User: The target is the MmcQ/YjbR family DNA-binding protein from Maritalea.
Target sequence: MLSREEFEAYCFALPHTTHVVQWGNASVFKIGGKIFAIYSRWDTEDKDIISFKASDDSFRILPEQTGIAPAKYLARAKWVQVNEDAGWSAEDFHAYIENAYKIVFAKLPKKVKDTL
Starting binder, the first template: EKLTEEDTKSPEFQDNLLDFIRHHLKYAKKQGEFGKKSIAELIEEGRREFYQMMRDVFDPSFLQ

The predicted pose of the binder on its target:
Amino acid sequence: MLSREEFEAYCFALPHTTHVVQWGNASVFKIGGKIFAIYSRWDTEDKDIISFKASDDSFRILPEQTGIAPAKYLARAKWVQVNEDAGWSAEDFHAYIENAYKIVFAKLPKKVKDTL
Amino acid sequence: EKLTEEDTKSPEFQDNLLDFIRHHLKYAKKQGEFGKKSIAELIEEGRREFYQMMRDVFDPSFLQ
């Protein structure tokens, strides 16, 4: 499981990202005004979760793994959440967070992309 | 993903909204905000924050 600090360091290194803390102390990262990844404790007070935008295929497959579920509040948008029980490496988190960033970036309006 | 005004009437959306408001109240209590704001104010704050999350995730033409 990434720590909050490791999560934030990785997301800050992605180009043009912005960061806010909101929604009950969640660490929220955006690109072009849209969120792509969140570190929070929304679902359980005992466990940290990392939530991110998934591809259609990842949204269907990933929740079959222990520790992975459709994201709280965001399942309709095909987000997943991952906790420590998934046993993911830092590289696994980085790959899926980077993919979330790319998915969200690709869907930004052209005028927004042009300002980045 | 698109979010329509009709989607906001679904049981799933309403359950998420209520759960988010409960979470907001629990956090506000921990932060000592009960007594600085009325419960009605905290409920409306939680509602506005949930809709902000929806705007930040979806492309809803009916939200600003």
């Amino acid at each position: 499981m990434l720590s909050r600090e490791e999560f934030e360091a990785y997301c800050f290194a992605l180009p043009h990202t912005t960061h806010v803390v909101q929604w009950g102390n969640a660490s929220v990262f955006k690109i072009g005004g849209k969120i792509f990844a969140i570190y929070s404790r929304w679902d359980t007070e005992d466990k940290d979760i990392i939530s991110f935008k998934a591809s259609d295929d990842s949204f269907r497959i990933l929740p079959e793994q222990t520790g992975i579920a459709p994201a709280k509040y965001l399942a309709r948008a095909k987000w997943v959440q991952v906790n420590e029980d998934a046993g993911w490496s830092a590289e696994d988190f980085h790959a899926y967070i980077e993919n979330a960033y790319k998915i969200v970036f690709a869907k930004l309006p052209k005028k927004v992309k042009d300002t980045l | 993903e698109k979010l329509t005004e009709e989607d906001t009437k679904s049981p799933e959306f309403q359950d998420n909204l209520l759960d988010f408001i409960r979470h907001h109240l629990k956090y506000a209590k921990k932060q000592g905000e009960f007594g600085k704001k009325s419960i009605a104010e905290l409920i409306e704050e939680g509602r506005r924050e949930f809709y902000q999350m929806m705007r930040d995730v979806f492309d809803p033409s009916f939200l600003q």
Structures and outcomes alike are computed here: each edit's effect on binding is read from a predicted complex, not measured. The first variant carries p.Glu1Asp. In the template, Glu1 sits in the binder's N-terminal loop, where it forms a salt bridge with the target's Lys53, touches Ala77 and lies near Asp56, a like charge. What does the shorter acid do?

Advisor: It makes no real predicted difference, so the template stays as it is. Asp1 keeps the salt bridge with the target's Lys53, adds one with Lys107 and still touches Ala77. Elsewhere, the binder's Asp7 now also rests against the target's Arg76. Probably the negative charge matters more here than the side chain's length.

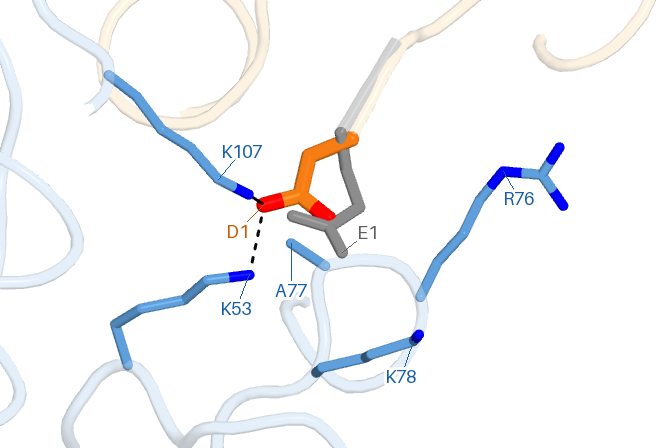
Close-up of p.Glu1Asp, with the old side chain in gray, the new one in orange and the target's Lys53, Arg76, Ala77, Lys78 and Lys107 in blue. Only one of the repeated predictions is pictured each time, with dashes for its possible hydrogen bonds; the text goes by what most predictions agree on, which may be fewer bonds.

User: Next, p.Met53Arg, in the binder's third helix. Met53 lies against four target residues: Trp23, Trp42, Tyr73 and Leu74. How does arginine fare in that spot?

Advisor: This is a predicted loss, and Met53 is kept. Arg53 gives up all four of those contacts and forms a hydrogen bond to the target's Gln22 instead. Around it, the binder's Glu49 loses its backbone hydrogen bond to Trp23, though Asp7, Phe20 and His24 each gain a contact. The likely reason is that a charged side chain is a poor replacement for a greasy one among aromatic and aliphatic neighbors.

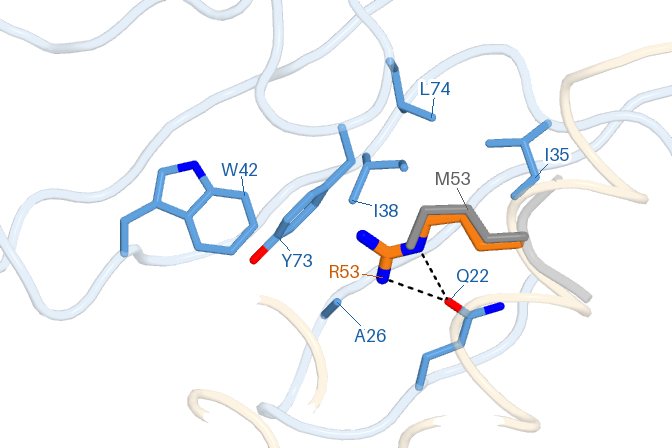
Close-up of p.Met53Arg with the target's Gln22, Ala26, Ile35, Ile38, Trp42, Tyr73 and Leu74.

User: The following variant has p.Asp59Asn, in the loop after helix 3. Asp59 only grazes the target's Lys34. Does trading the charge for an amide change anything?

Advisor: The prediction is a tie, and the template carries on unchanged. Asn59 does form a hydrogen bond to the target's Lys34, a contact Asp59 lacked. One polar contact at the edge may simply add too little to show, particularly when a negative charge near a lysine is given up for it.

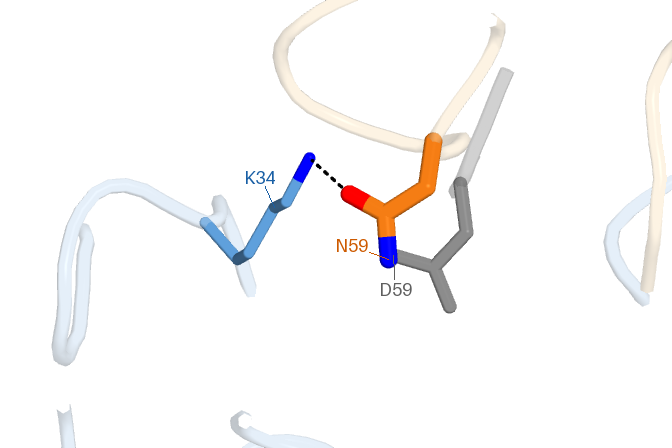
Close-up of p.Asp59Asn with the target's Lys34.

User: Now p.Lys2Gln, back in the N-terminal loop. Lys2 makes a hydrogen bond to the target's Arg76, but through its backbone. What happens when the side chain loses its charge?

Advisor: Nothing that the prediction can separate from the template, which therefore stays. Gln2 no longer makes the backbone hydrogen bond and is left with only a marginal approach to the target's Arg76. That bond, then, doesn't appear to carry much of the predicted binding by itself.

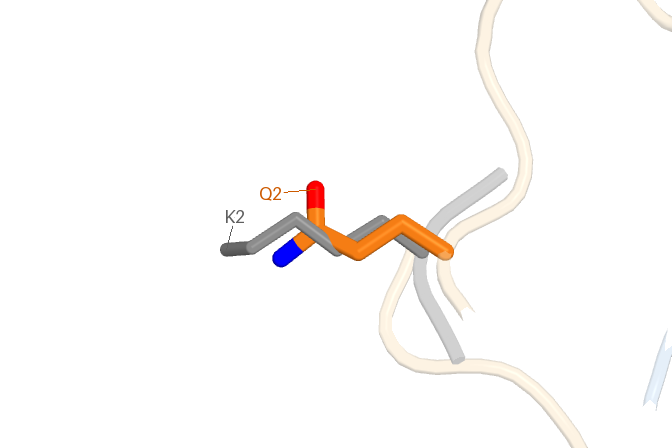
Close-up of p.Lys2Gln, where no target residue is close enough to be drawn.

User: Position 53 comes up again, this time with p.Met53Leu. The template still has Met53 against the target's Trp23, Trp42, Tyr73 and Leu74. How does a branched aliphatic side chain compare?

Advisor: Here there is a predicted gain, and Leu53 becomes part of the template. It stays against the target's Trp23, Trp42 and Leu74 but lets go of Tyr73, while the binder's neighboring Gln52 now touches Trp23. Since one direct contact is lost, a simple count doesn't explain the gain. Leucine's compact, greasy shape may suit this spot better.

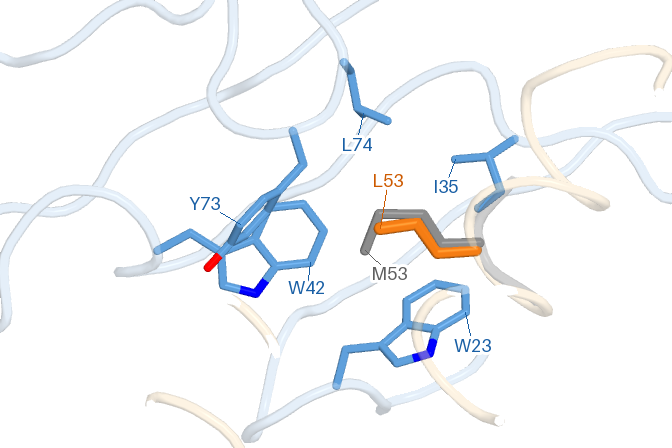
Close-up of p.Met53Leu with the target's Trp23, Ile35, Trp42, Tyr73 and Leu74.

User: With Leu53 in place, the next edit is p.Glu49Gln, one turn earlier in helix 3. Glu49 lies against the target's Trp23 and makes a backbone hydrogen bond to it. Is the acid's charge needed?

Advisor: Apparently not: the variant comes out level with the template, which keeps Glu49. Gln49 makes the same two contacts with the target's Trp23. Neither of them relies on a negative charge, which fits the result.

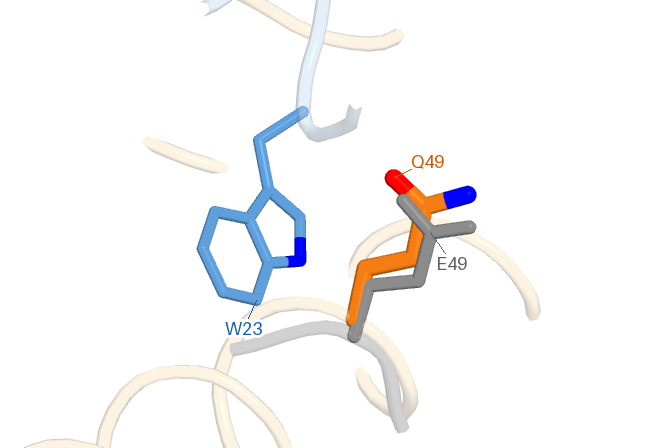
Close-up of p.Glu49Gln with the target's Trp23.

User: Then p.Asp56His, also in helix 3. Asp56 forms a salt bridge with the target's Lys30, and it both touches Ile35 and shares a backbone-to-backbone hydrogen bond with it. What does histidine do there?

Advisor: It brings a predicted loss, so Asp56 remains. His56 retains the backbone bond and the contact with the target's Ile35, and it touches Lys30 and hydrogen-bonds to it. What goes is the salt bridge. With so much else preserved, the contacts alone don't settle why this variant falls behind.

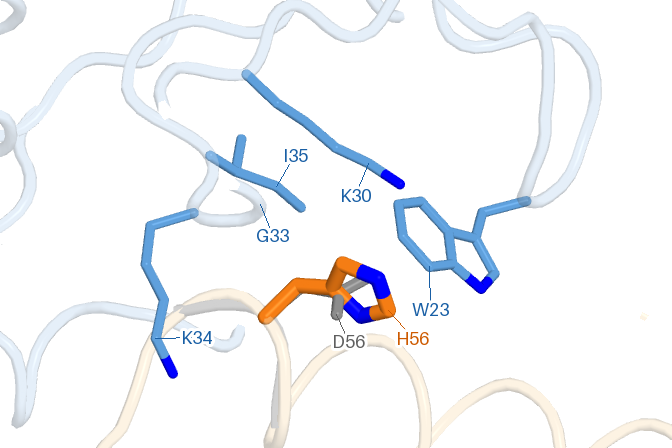
Close-up of p.Asp56His with the target's Trp23, Lys30, Gly33, Lys34 and Ile35.

User: Position 1 returns with a reversal of charge, p.Glu1Arg. In the current template, Glu1 pairs with the target's Lys107 rather than Lys53, still touches Ala77 and still sits near Asp56. How does a positive side chain do?

Advisor: The result is a predicted loss, and Glu1 stays. Arg1 still touches the target's Ala77, but the salt bridge is gone and two lysines, Lys53 and Lys107, now sit close by with the same charge. Repulsion between like charges is the probable cause.

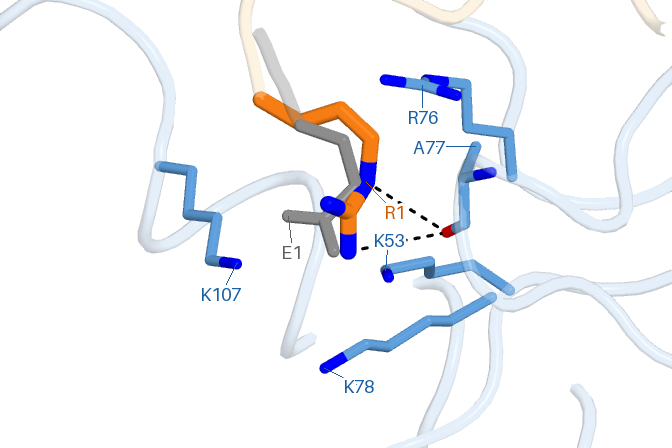
Close-up of p.Glu1Arg with the target's Lys53, Arg76, Ala77, Lys78 and Lys107.

User: Now p.Asp56Leu. The template's Asp56 has its salt bridge with the target's Lys30, plus the contact and backbone bond with Ile35. What if that side chain is greasy instead?

Advisor: By prediction it is a draw, and the template keeps Asp56. Leu56 loses the salt bridge but touches the target's Trp23 as well as Ile35, and the backbone bond to Ile35 survives. New nonpolar contact may be making up for the lost charge pair. It also means that losing the salt bridge can't, by itself, account for histidine's poorer showing here.

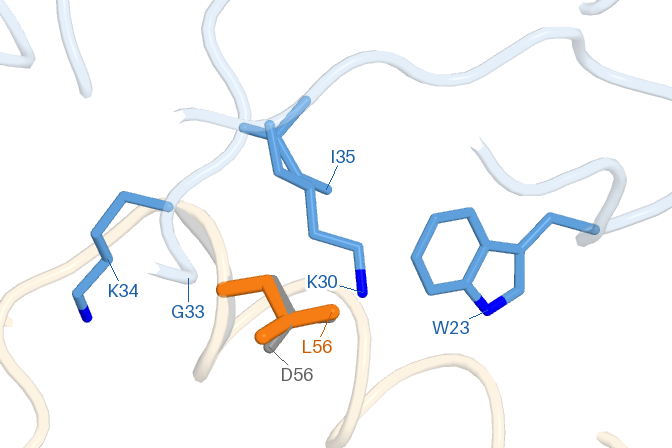
Close-up of p.Asp56Leu with the target's Trp23, Lys30, Gly33, Lys34 and Ile35.

User: The edit p.Glu1Asp gets a second try, now beside Leu53. Glu1 still has its salt bridge with the target's Lys107 and its contact with Ala77. Does the new background alter the answer?

Advisor: No, the two designs are again predicted to be on a par, and Glu1 is retained. Asp1 pairs with the target's Lys53 instead of Lys107 and still touches Ala77; the binder's His23 also comes to rest against Trp42. Either acid can find a lysine to pair with, which probably explains the even result.

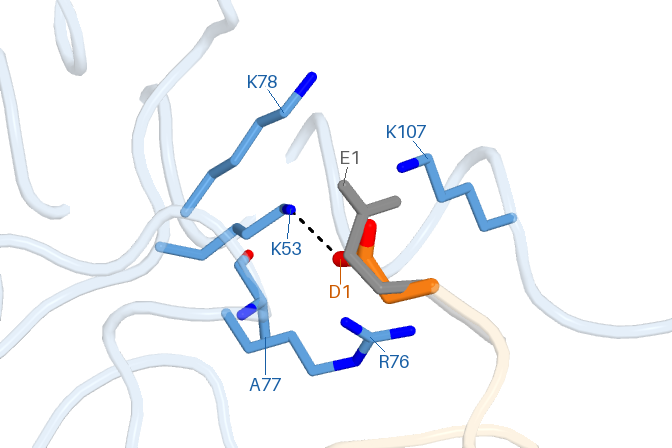
Close-up of p.Glu1Asp in the Leu53 background, with the target's Lys53, Arg76, Ala77, Lys78 and Lys107.

User: What about p.Asp15Ala in helix 2? Asp15 has no lasting contact with the target.

Advisor: The variant is predicted to match the template, which isn't changed. Ala15 makes no lasting contact either, so a neutral outcome is what one would expect from a residue that stands clear of the target.

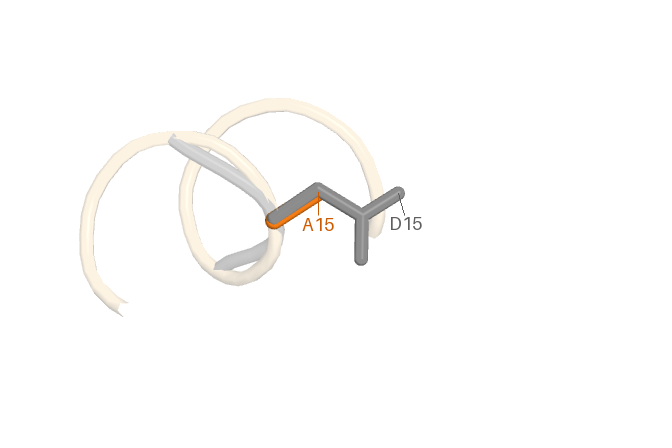
Close-up of p.Asp15Ala, where no target residue is close enough to be drawn.

User: Next is p.Lys2Arg, which keeps the positive charge. In the current template, Lys2 has only a marginal approach to the target's Arg76. Does the larger basic side chain matter?

Advisor: It gives a predicted gain, and Arg2 joins the template. The one new contact is a hydrogen bond from Arg2's backbone to the target's Arg76. That is a thin explanation, because losing the same bond with p.Lys2Gln made no clear difference. The arginine side chain itself has no target residue close by, so the cause stays open.

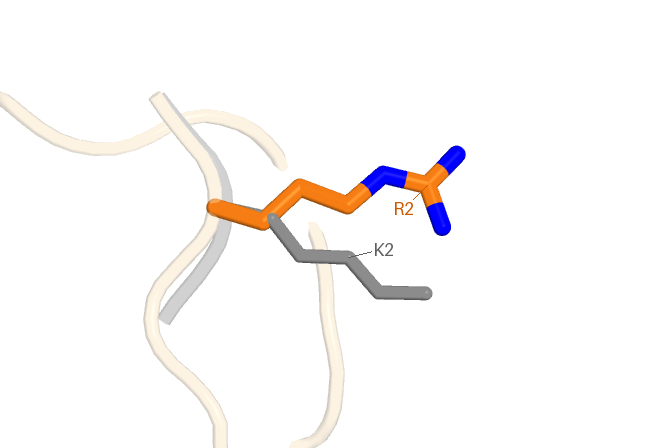
Close-up of p.Lys2Arg, where no target residue is close enough to be drawn.

User: With Arg2 and Leu53 both in the template, the edit is p.His23Phe in helix 2. His23 is near the target's Trp23, Gly24, Arg41, Trp42 and Tyr73 without settling firmly on any of them. How does phenylalanine compare?

Advisor: This too is a predicted gain, and the template now has Phe23. The new ring lies firmly against the target's Gly24 and Trp42. A nonpolar aromatic ring likely suits these surroundings better than the more polar histidine.

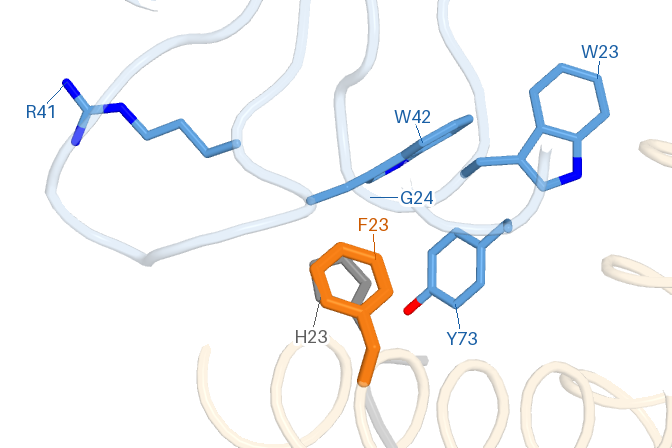
Close-up of p.His23Phe with the target's Trp23, Gly24, Arg41, Trp42 and Tyr73.

User: One turn along helix 2 is p.Tyr27Phe. Tyr27 rests on the target's Gly24 and Asn25. Is its hydroxyl doing anything?

Advisor: Not visibly: the prediction puts the two side by side, and Tyr27 stays in the template. Phe27 touches the same two target residues, Gly24 and Asn25. The ring probably provides what matters here, with the hydroxyl optional.

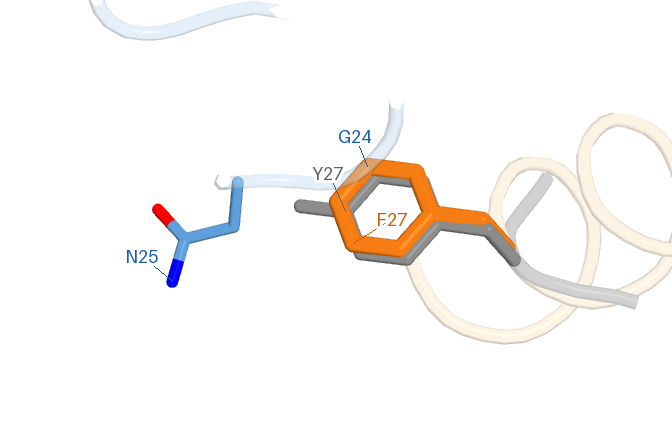
Close-up of p.Tyr27Phe with the target's Gly24 and Asn25.

User: Now p.Asp19Glu, in the same helix. Asp19 forms a salt bridge with the target's Lys72, and it touches Tyr73 and hydrogen-bonds to it. What does a longer acid do?

Advisor: There is no clear predicted change, and the template holds on to Asp19. Glu19 preserves the salt bridge with the target's Lys72 but loses both contacts with Tyr73. The charge pair may be the more important part of this residue's role.

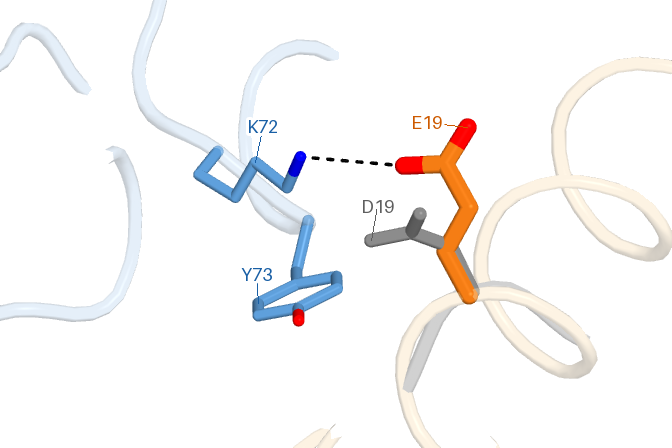
Close-up of p.Asp19Glu with the target's Lys72 and Tyr73.

User: Back to position 23 for p.Phe23Trp. Phe23 lies against the target's Gly24 and Trp42. Can a bigger aromatic take its place?

Advisor: The variant shows a large predicted loss, so Phe23 is kept. Trp23 in the binder still touches the target's Trp42 but no longer Gly24. The likeliest reading is size: the larger ring system doesn't fit where phenylalanine does.

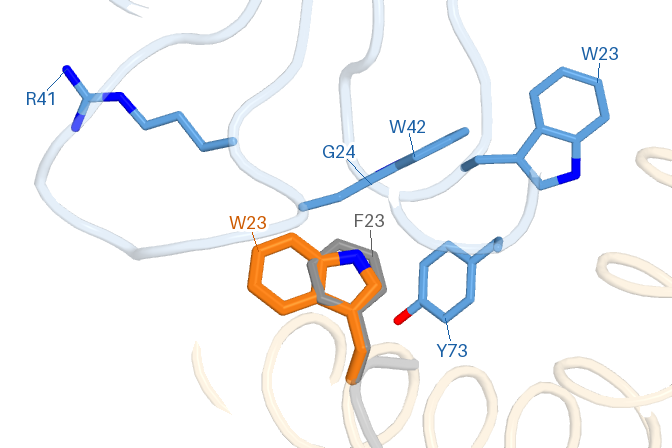
Close-up of p.Phe23Trp with the target's Trp23, Gly24, Arg41, Trp42 and Tyr73.

User: And p.Phe20Ala, one turn earlier in helix 2? Phe20 lies against the target's Trp23 and Tyr73.

Advisor: That is also a large predicted loss, and Phe20 remains. Ala20 still reaches the target's Tyr73 but not Trp23. The binder's Leu53 picks up a contact with Tyr73, while Glu49 loses a hydrogen bond to Gln22. Removing a big aromatic side chain probably leaves a gap that these shifts don't fill.

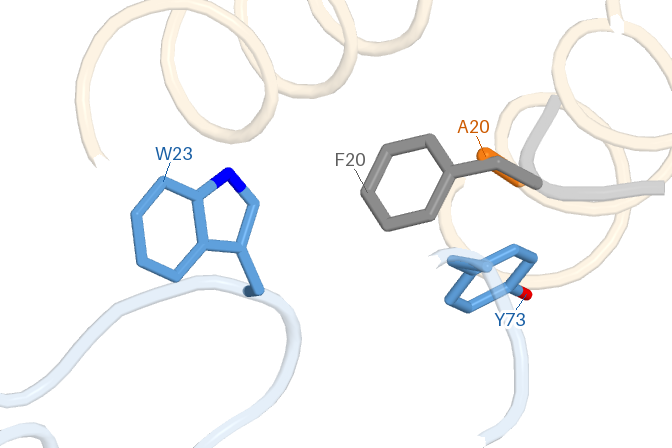
Close-up of p.Phe20Ala with the target's Trp23 and Tyr73.

User: Which design stands as the overall best, and what does it carry?

Advisor: It is the template with p.Lys2Arg, p.His23Phe and p.Met53Leu, a large predicted gain over the starting binder.
Best design: ERLTEEDTKSPEFQDNLLDFIRFHLKYAKKQGEFGKKSIAELIEEGRREFYQLMRDVFDPSFLQ

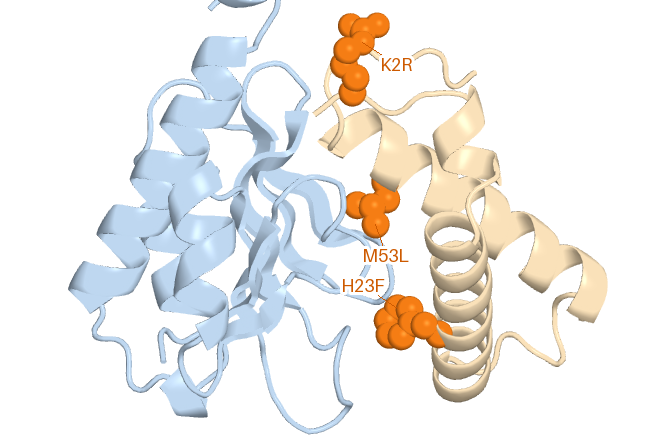
The whole complex, target in pale blue and binder in pale orange, with the side chains that differ from the start, Arg2, Phe23 and Leu53, as orange spheres.

User: So what does this target want from a binder?

Advisor: The predictions favor a greasy, aromatic center ringed by negative charge. At the center, binder positions 20, 23 and 53 face the target's Trp23, Trp42, Tyr73 and Leu74. Keep Phe20, since alanine costs a lot. At 23, phenylalanine does better than histidine, and tryptophan seems too large. At 53, leucine beats methionine, and arginine is a poor choice. Position 27 wants an aromatic ring, with tyrosine and phenylalanine about equal.

Around that center, the target offers lysines. Position 1 should be acidic, Glu or Asp, and not arginine; position 19 accepts either acid. Position 56 takes aspartate or leucine equally well but not histidine, for reasons the contacts leave unclear. At position 2, arginine is favored over lysine, also without a clear cause. Positions 15, 49 and 59 tolerated the single changes tried.

Other binder residues, such as Asp7, Phe50 and Val57, also touch the target in the final model, but no edit tests them, so their importance is unknown. Above all, avoid placing positive charge near the target's Lys53 and Lys107, or a charged side chain in the greasy center.